# Substitutions in a minibinder designed against the ribonuclease P protein component

Target, the ribonuclease P protein component from Eubacteriales: MKKIHRLKKNAEFQRIYRKGSYIATKTLVAYIKPNNLKETRIGITVSKKYGKSVKRNRIRRLISESFRLLKDKVKPGYDIVFVARKTDTYEDAGLSSVMAVMSYMLDKLNVLEKEPK

Starting minibinder, 68 residues: MTKEEIKEILQEIEDEQILIGADVQDEVANHSGDDEESKFVREVAEIFYDISEALNKIRDIILEEIEQ

Modelled complex:
């Protein structure tokens, strides 16, 4: 499986927040900005109001795995930040539900490959 | 303070900047129009980003100093 390229520095998140486009749903927000690279990179952050660190780490992992499973459909050349929103999300949020929201968002942002061929 | 304690504090500050930035952007996303309230929210967000950028620069200077 291909590695996920991650954004790590605050300056990278800020550029995407300030200059990118976005889409918001009840549970996630996705910010996107074209980059000049051959890969798409992601940042993942979780609002402090989302919950305690165990819950925040769990949703962070679900977002990361969701993107990893969708990556082959994602156009290269973008920086994307996913923000888990402050909602009353139970621990039974699962991979399939996060993937569904993410797939919807990526489609609306026009960064999914249109047709497999 | 040890070099490692300084790096840990700087990392905690950077982590907090990223978390606050996410909350700031959530407010911006909720106020995406051209009305006066939306313009005010974006103006406040820009002030936060200017402060946050100054913190980024200070952190880089400190890290260079201790890595000599």
């Amino acid at each position: 499986m291909k590695k996920i390229h991650r954004l790590k520095k605050n300056a990278e998140f800020q550029r995407i927040y300030r200059k990118g486009s976005y889409i918001a749903t009840k549970t996630l927000v996705a910010y996107i900005k074209p980059n000049n690279l051959k890969e798409t990179r992601i940042g993942i952050t979780v609002s402090k109001k989302y919950g305690k660190s165990v819950k925040r780490n769990r949703i962070r992992r679900l977002i990361s795995e969701s993107f990893r499973l969708l990556k082959d459909k994602v156009k290269p050349g973008y920086d994307i930040v996913f923000v888990a929103r402050k909602t009353d999300t139970y621990e039974d949020a699962g991979l399939s539900s996060v993937m569904a929201v993410m797939s919807y968002m990526l489609d609306k942002l026009n960064v999914l490959e249109k047709e497999p061929k | 303070m040890t070099k490692e304690e300084i790096k840990e504090i700087l990392q905690e500050i950077e982590d907090e900047q990223i978390l606050i930035g996410a909350d700031v952007q959530d407010e911006v996303a909720n106020h995406s129009g051209d009305d006066e309230e939306s313009k005010f929210v974006r103006e406040v967000a820009e002030i936060f980003y200017d402060i946050s950028e100054a913190l980024n620069k200070i952190r880089d200077i400190i890290l260079e100093e201790i890595e000599q």

The site on the target combines a helix (N10, F13, Q14, Y17, R18), neighbouring strands (Y22, Y31, T45, V46, V83) and a polar, basic edge (S47, K48, R85). The binder's first helix spans these regions, while its second meets the target helix.

All structures and binding outcomes here are computed, not measured. Each step modifies the incumbent, the best design so far, and its substitutions are discarded unless stated otherwise. Residues belong to the binder unless assigned to the target.

## Step 1

Relative to the starting design, combining I18W, V28A and D50E greatly lowers predicted affinity. Originally, I18 rests against target N10 and F13, V28 grazes target Y22, and D50 forms a salt bridge with target R18. The variant cannot be placed reliably. Tryptophan may be too large for position 18, but its effect is not isolated.

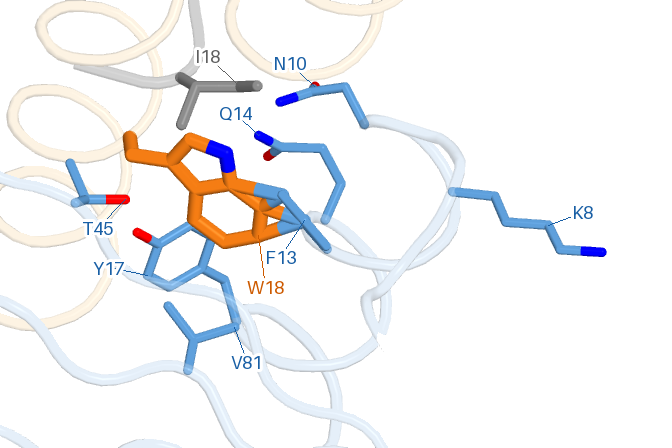
I18W near target N10, F13 and Y17, with the old side chain in gray, the new one in orange and target residues in blue. Throughout, dashed lines are the polar contacts of just the one model drawn; the description keeps to bonds found in a majority of the models.

## Step 2

Following E16L, I18R, A29G and N56R, the binder is expected to bind far less tightly. No dependable complex emerges. Plausibly, leucine forfeits the E16 salt bridge to target K48, while the arginines disturb I18's packing on target F13 and N56's hydrogen bond to target N10. Glycine may also weaken the helix near target Y22.

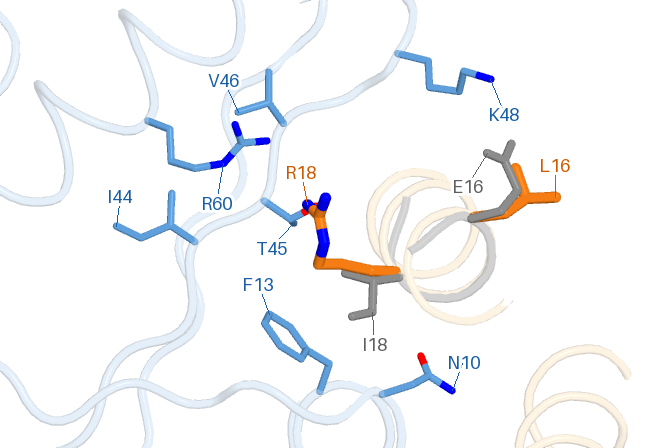
I18R and E16L, overlaid on the incumbent's pose, with target N10, F13 and K48.

## Step 3

With L19E, D26L, E53D and N56D, the modelled interaction benefits greatly, and this variant becomes the incumbent. Position 26 trades a salt bridge with target R85 for packing against target V29 and R85. The backbones of A22 and L26 now hydrogen-bond to target Y31, and that of I18 to target Y17, suggesting a better-seated first helix.

D56 preserves the bond to target N10, whereas E19 loses leucine's packing on target K48 and D53 makes no lasting contact. Hydrogen bonds from D23, Q25 and Y49 also disappear. No single substitution can be credited.

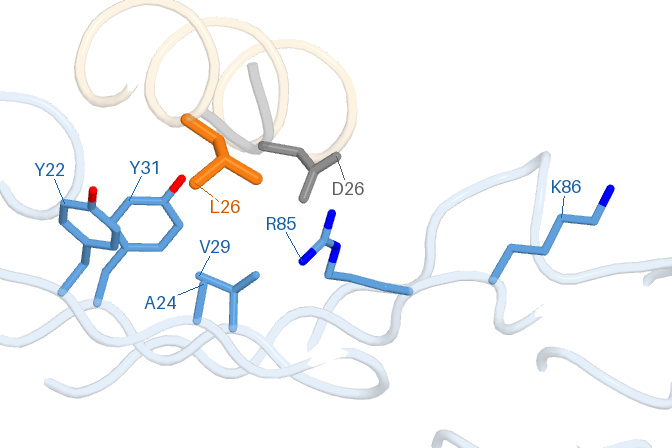
D26L beside target V29, Y31 and R85.

## Step 4

The sequence containing Q17T, E19Y, Q25M and Y49W is predicted to bind more loosely. Y19 reaches target S47, and the other new residues keep their predecessors' partners: T17 has target N10 and Q14, M25 target Y17 and Y31, and W49 target R18. These contacts do not explain the decline.

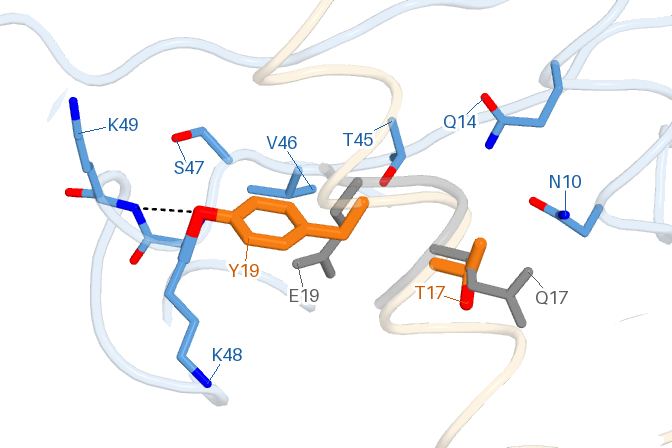
E19Y and Q17T with target N10, Q14 and S47.

## Step 5

Against the incumbent, combining D23E, E46Q and D53E raises predicted affinity, and all three are carried forward. E23 turns a marginal contact with target S47 into a hydrogen bond, and the restored E53 forms a salt bridge with target R18. Glutamate's extra methylene plausibly supplies the reach in each case. Q46, like E46 just before it, only brushes target R18.

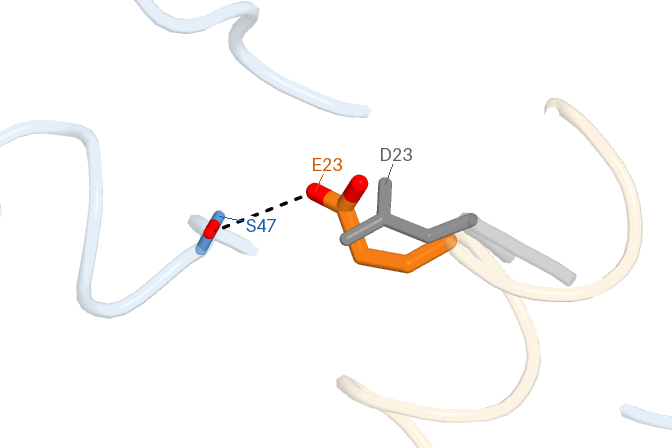
D23E beside target S47.

## Step 6

After I18F, L26F, Q46L and F48M, much weaker binding is expected. The binder shifts: F18 lies against target K9, N10 and F13 without the backbone bond to target Y17, and F26 leaves target Y31 for target S47, K49 and K86. Despite new polar contacts elsewhere, the E16 salt bridge to target K48 breaks, and positions 46 and 48 lose their light contacts. The larger rings may displace the first helix.

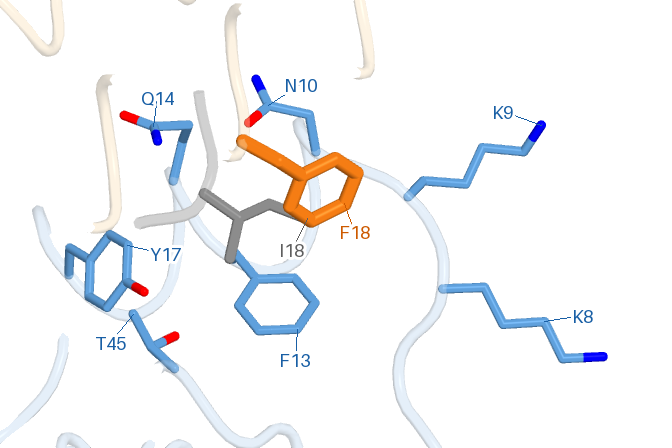
I18F among target K9, N10, F13 and Y17.

## Step 7

With E19D, L26A, Q46I and R59L, the computed interaction suffers badly. Target Y31 loses its hydrogen bonds to the binder backbone at 22 and 26, perhaps because alanine is too small to seat this segment. D19 remains marginal, while I46 and L59 give up faint contacts with target R18 and N10, respectively. A new salt bridge from E14 to target K9 does not compensate.

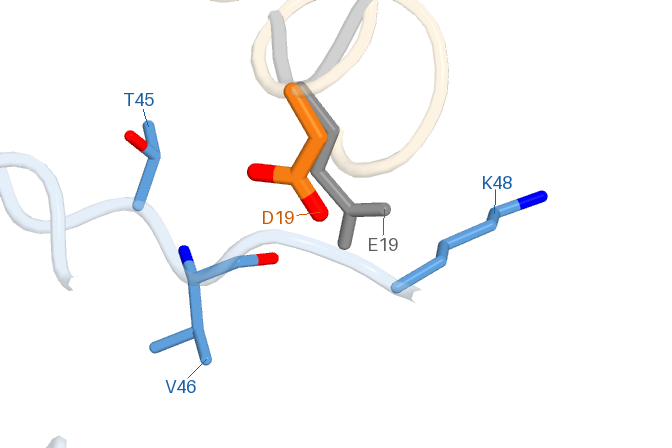
E19D near target T45, V46 and K48.

## Step 8

The sequence carrying I18P, L26Q and R42K binds far more loosely in the prediction. P18 retains isoleucine's contacts, and position 42 stays off the interface. However, the backbone bonds from positions 22 and 26 to target Y31 vanish, as does that from Q17 to target Q14. Proline may distort the helix, and polar glutamine may replace leucine poorly.

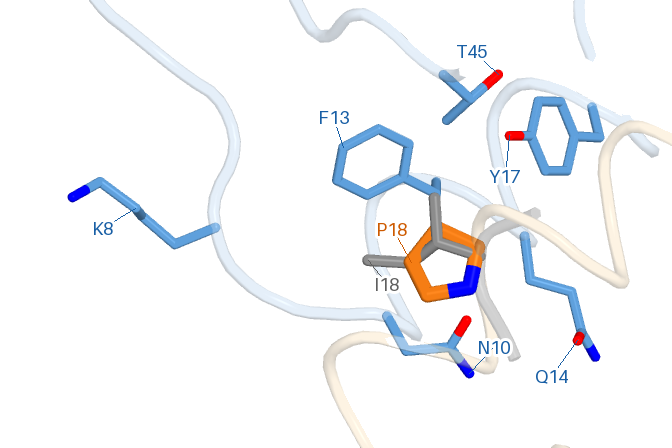
I18P with target N10, F13 and Y17.

## Step 9

Compared with the incumbent, E14N, A22L, L26I and F48R together sharply lower predicted affinity. L22 still packs against target Y17 and V83, but positions 22 and 26 lose their backbone bonds to target Y31, and A29 leaves target Y22. Extra bulk at 22 may lift the helix off the strands. N14 keeps the bond to the backbone of target N10 and also reaches target K8, while R48 finds no stable partner.

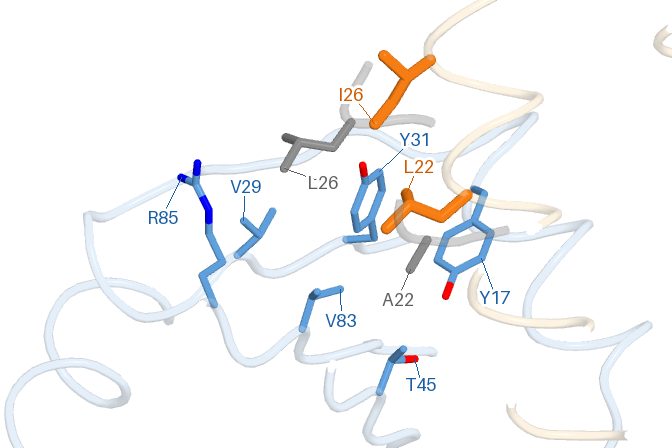
A22L and L26I facing target Y17, Y31 and V83.

## Step 10

Following E23L, F48Q, Y49D and D56H, the binder is predicted to hold the target far less tightly. Its placement is uncertain, so only the former contacts offer clues. Leucine cannot reproduce the E23 hydrogen bond to target S47, aspartate lacks the ring that Y49 lays against target R18, and histidine may disrupt D56's bond to target N10.

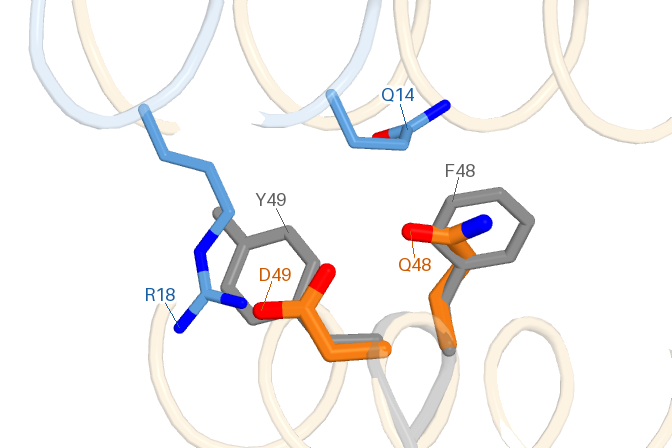
Y49D and F48Q, overlaid on the incumbent's pose, with target Q14 and R18.

## Step 11

For the E14T, E16W and G21F variant, the modelled interaction suffers severely, with no reliable arrangement. In the incumbent, E14 bonds to the backbone of target N10 and E16 pairs with target K48. Removing both acids probably reduces charge complementarity, and phenylalanine may not fit where G21 skims target Q14 and Y17.

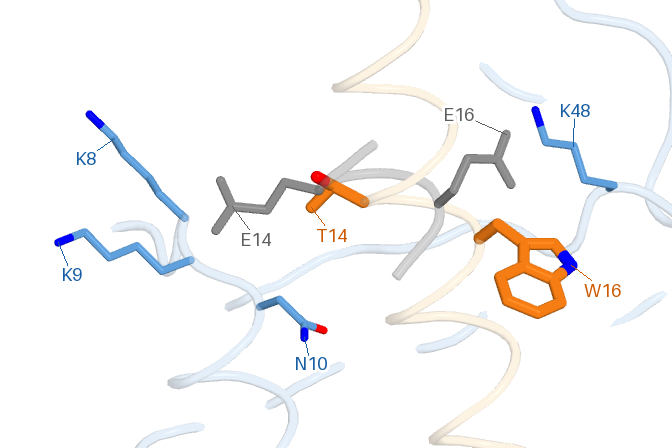
E14T and E16W with target K9, N10 and K48.

## Step 12

The sequence containing I9K is predicted to bind about as tightly as the incumbent, which is retained. Neither side chain touches the target consistently, which probably explains why the added charge matters little.

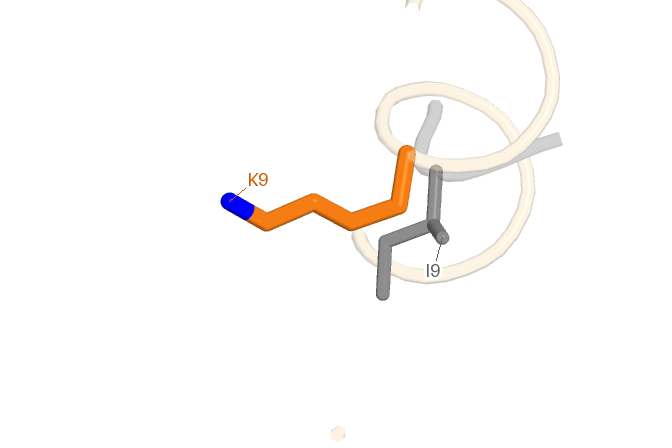
I9K, with no target residue close enough to be drawn.

## Step 13

With the incumbent as baseline, E14H, Q25M and R59N markedly lower computed affinity. H14 keeps the bond to the backbone of target N10, M25 still lies against target Y17 and Y31, and N59 loses only a glancing contact. Elsewhere, the Q17 and L26 backbones lose their bonds to target Q14 and Y31, while Y49 and S52 engage target Q14. A subtle reseating is possible, but the local contacts offer no clear cause.

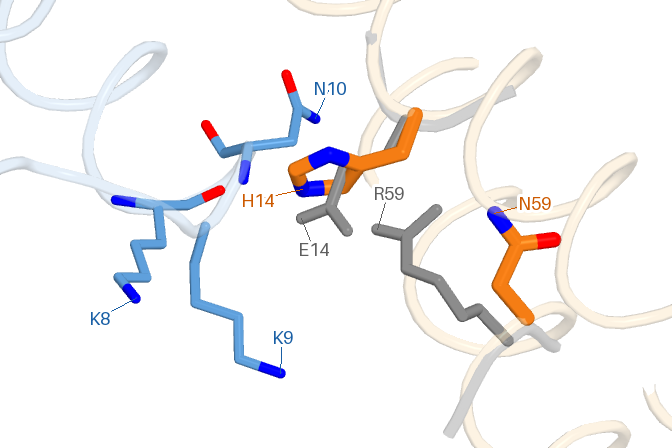
E14H and R59N near target K8, K9 and N10.

## Step 14

After E19R, L26P, F48E and E53L, the binder is expected to bind much less tightly. No trustworthy complex is obtained. Proline could deform the backbone where L26 bonds to target Y31, leucine cannot maintain the E53 salt bridge to target R18, and R19 would bring positive charge near target K48.

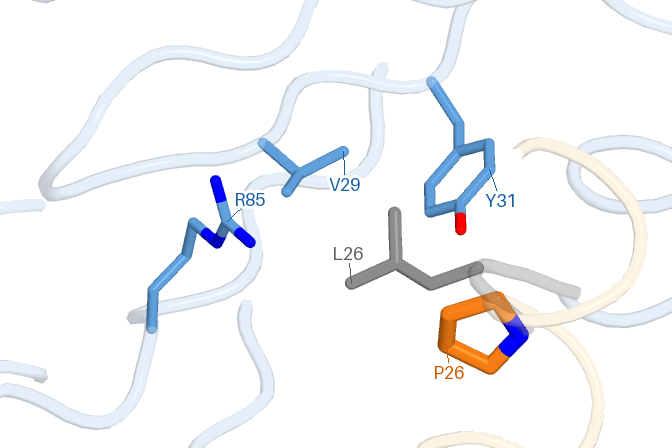
L26P, overlaid on the incumbent's pose, with target V29, Y31 and R85.

## Step 15

With S52K alone, the predicted interaction suffers greatly. S52 hydrogen-bonds to target N10, whereas the lysine variant has no well-defined position on the target. This spot appears to suit a short hydroxyl group and to have little tolerance for a long, cationic chain.

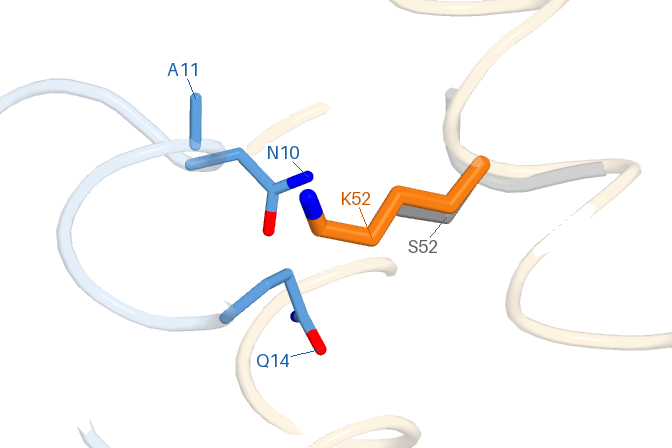
S52K, overlaid on the incumbent's pose, with target N10, A11 and Q14.

## Step 16

The sequence containing E19L is predicted to bind more tightly and becomes the incumbent. Glutamate only grazes target T45, V46 and K48, whereas leucine settles against target V46 and S47. Nonpolar packing seems more useful here than a charge that forms no salt bridge. This restores the starting residue, suggesting that step 3 gains despite L19E.

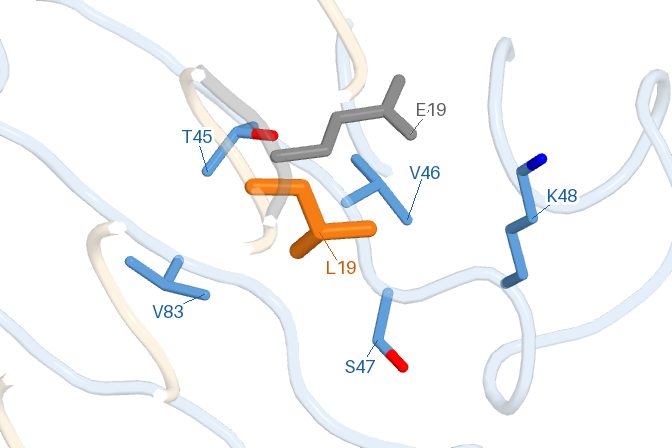
E19L beside target T45, V46, S47 and K48.

## Step 17

Relative to the new incumbent, D56L greatly lowers predicted affinity. Both asparagine and aspartate at this position hydrogen-bond to target N10. Leucine's side chain cannot, and the variant cannot be positioned with confidence, which points to a need for a polar partner here.

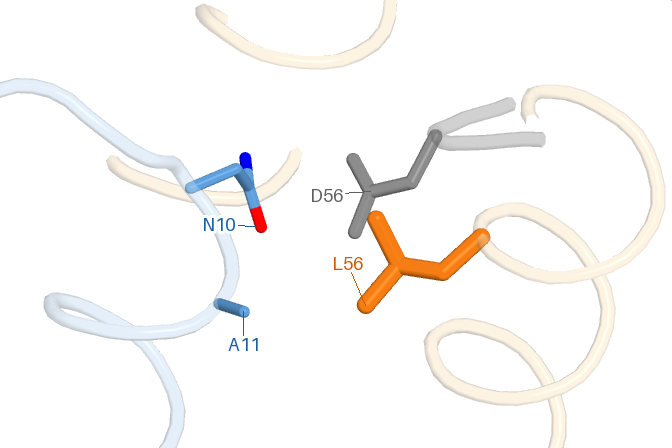
D56L near target N10 and A11.

## Step 18

Following Q17T, I18Y, Q25F and Y49E, far weaker binding is expected, and the complex is poorly defined. Tyrosine may crowd the space that I18 fills among target N10, F13 and T45, while Y49E removes the ring resting on target R18. Changes to Q17, beside target N10, and Q25, against target Y17 and Y31, could also contribute.

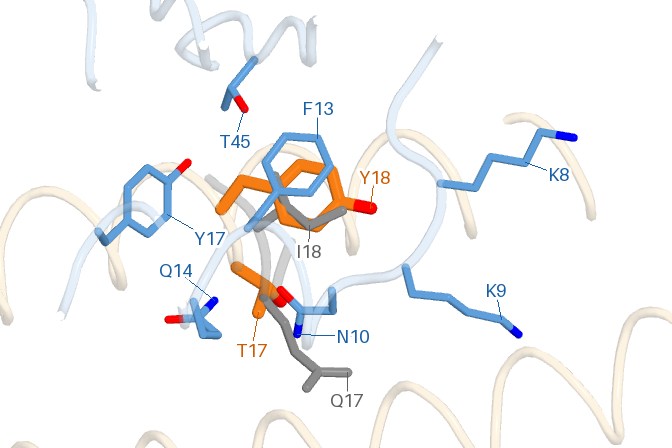
I18Y and Q17T with target N10, F13, Q14 and Y17.

## Final design and target preferences

The best design overall comes from step 16: MTKEEIKEILQEIEDEQILIGAEVQLEVANHSGDDEESKFVREVAQIFYDISEALDKIRDIILEEIEQ

It differs from the start by D23E, D26L, E46Q and N56D, positions 19 and 53 having reverted. Its predicted binding is far better, and its interface is modelled with confidence.

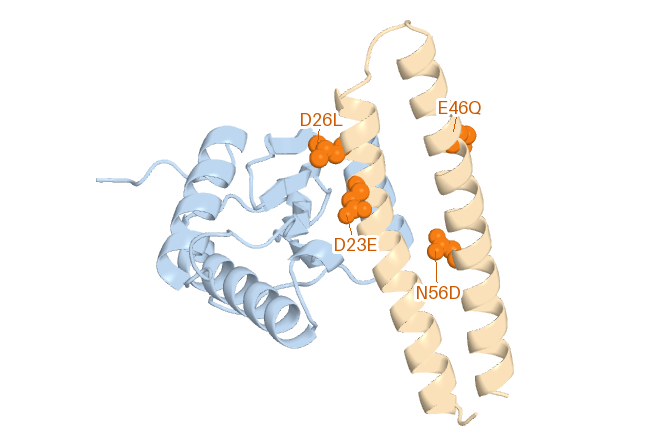
The final complex, with the target in pale blue, the binder in pale orange and side chains that differ from the start as orange spheres.

The predictions favor a first helix lying close enough for its backbone to hydrogen-bond to target Q14, Y17 and Y31. Medium-sized aliphatic residues provide packing: I18 on target N10, F13 and T45, L19 on target V46 and S47, and L26 on target Y22. Of these, only L19 is tested alone. Small residues at 21, 22 and 29 appear to permit this approach, with Q25 covering target Y17 and Y31.

Polar groups complete the favored interface. E14, S52 and D56 hydrogen-bond to target N10, Q17 rests against it, and E16 pairs with target K48, while the ring of Y49 lies on target R18. The bonds that E23 and E53 gain in step 5 are not among the final model's main contacts, so their roles are less certain.

The predictions argue most directly against replacing the short polar residues with lysine at 52 or leucine at 56. On the weaker evidence of combined substitutions, they also disfavor aromatics, arginine or proline at 18, added bulk at 21 or 22, replacement of L26, and removal of the acids at 14 and 16.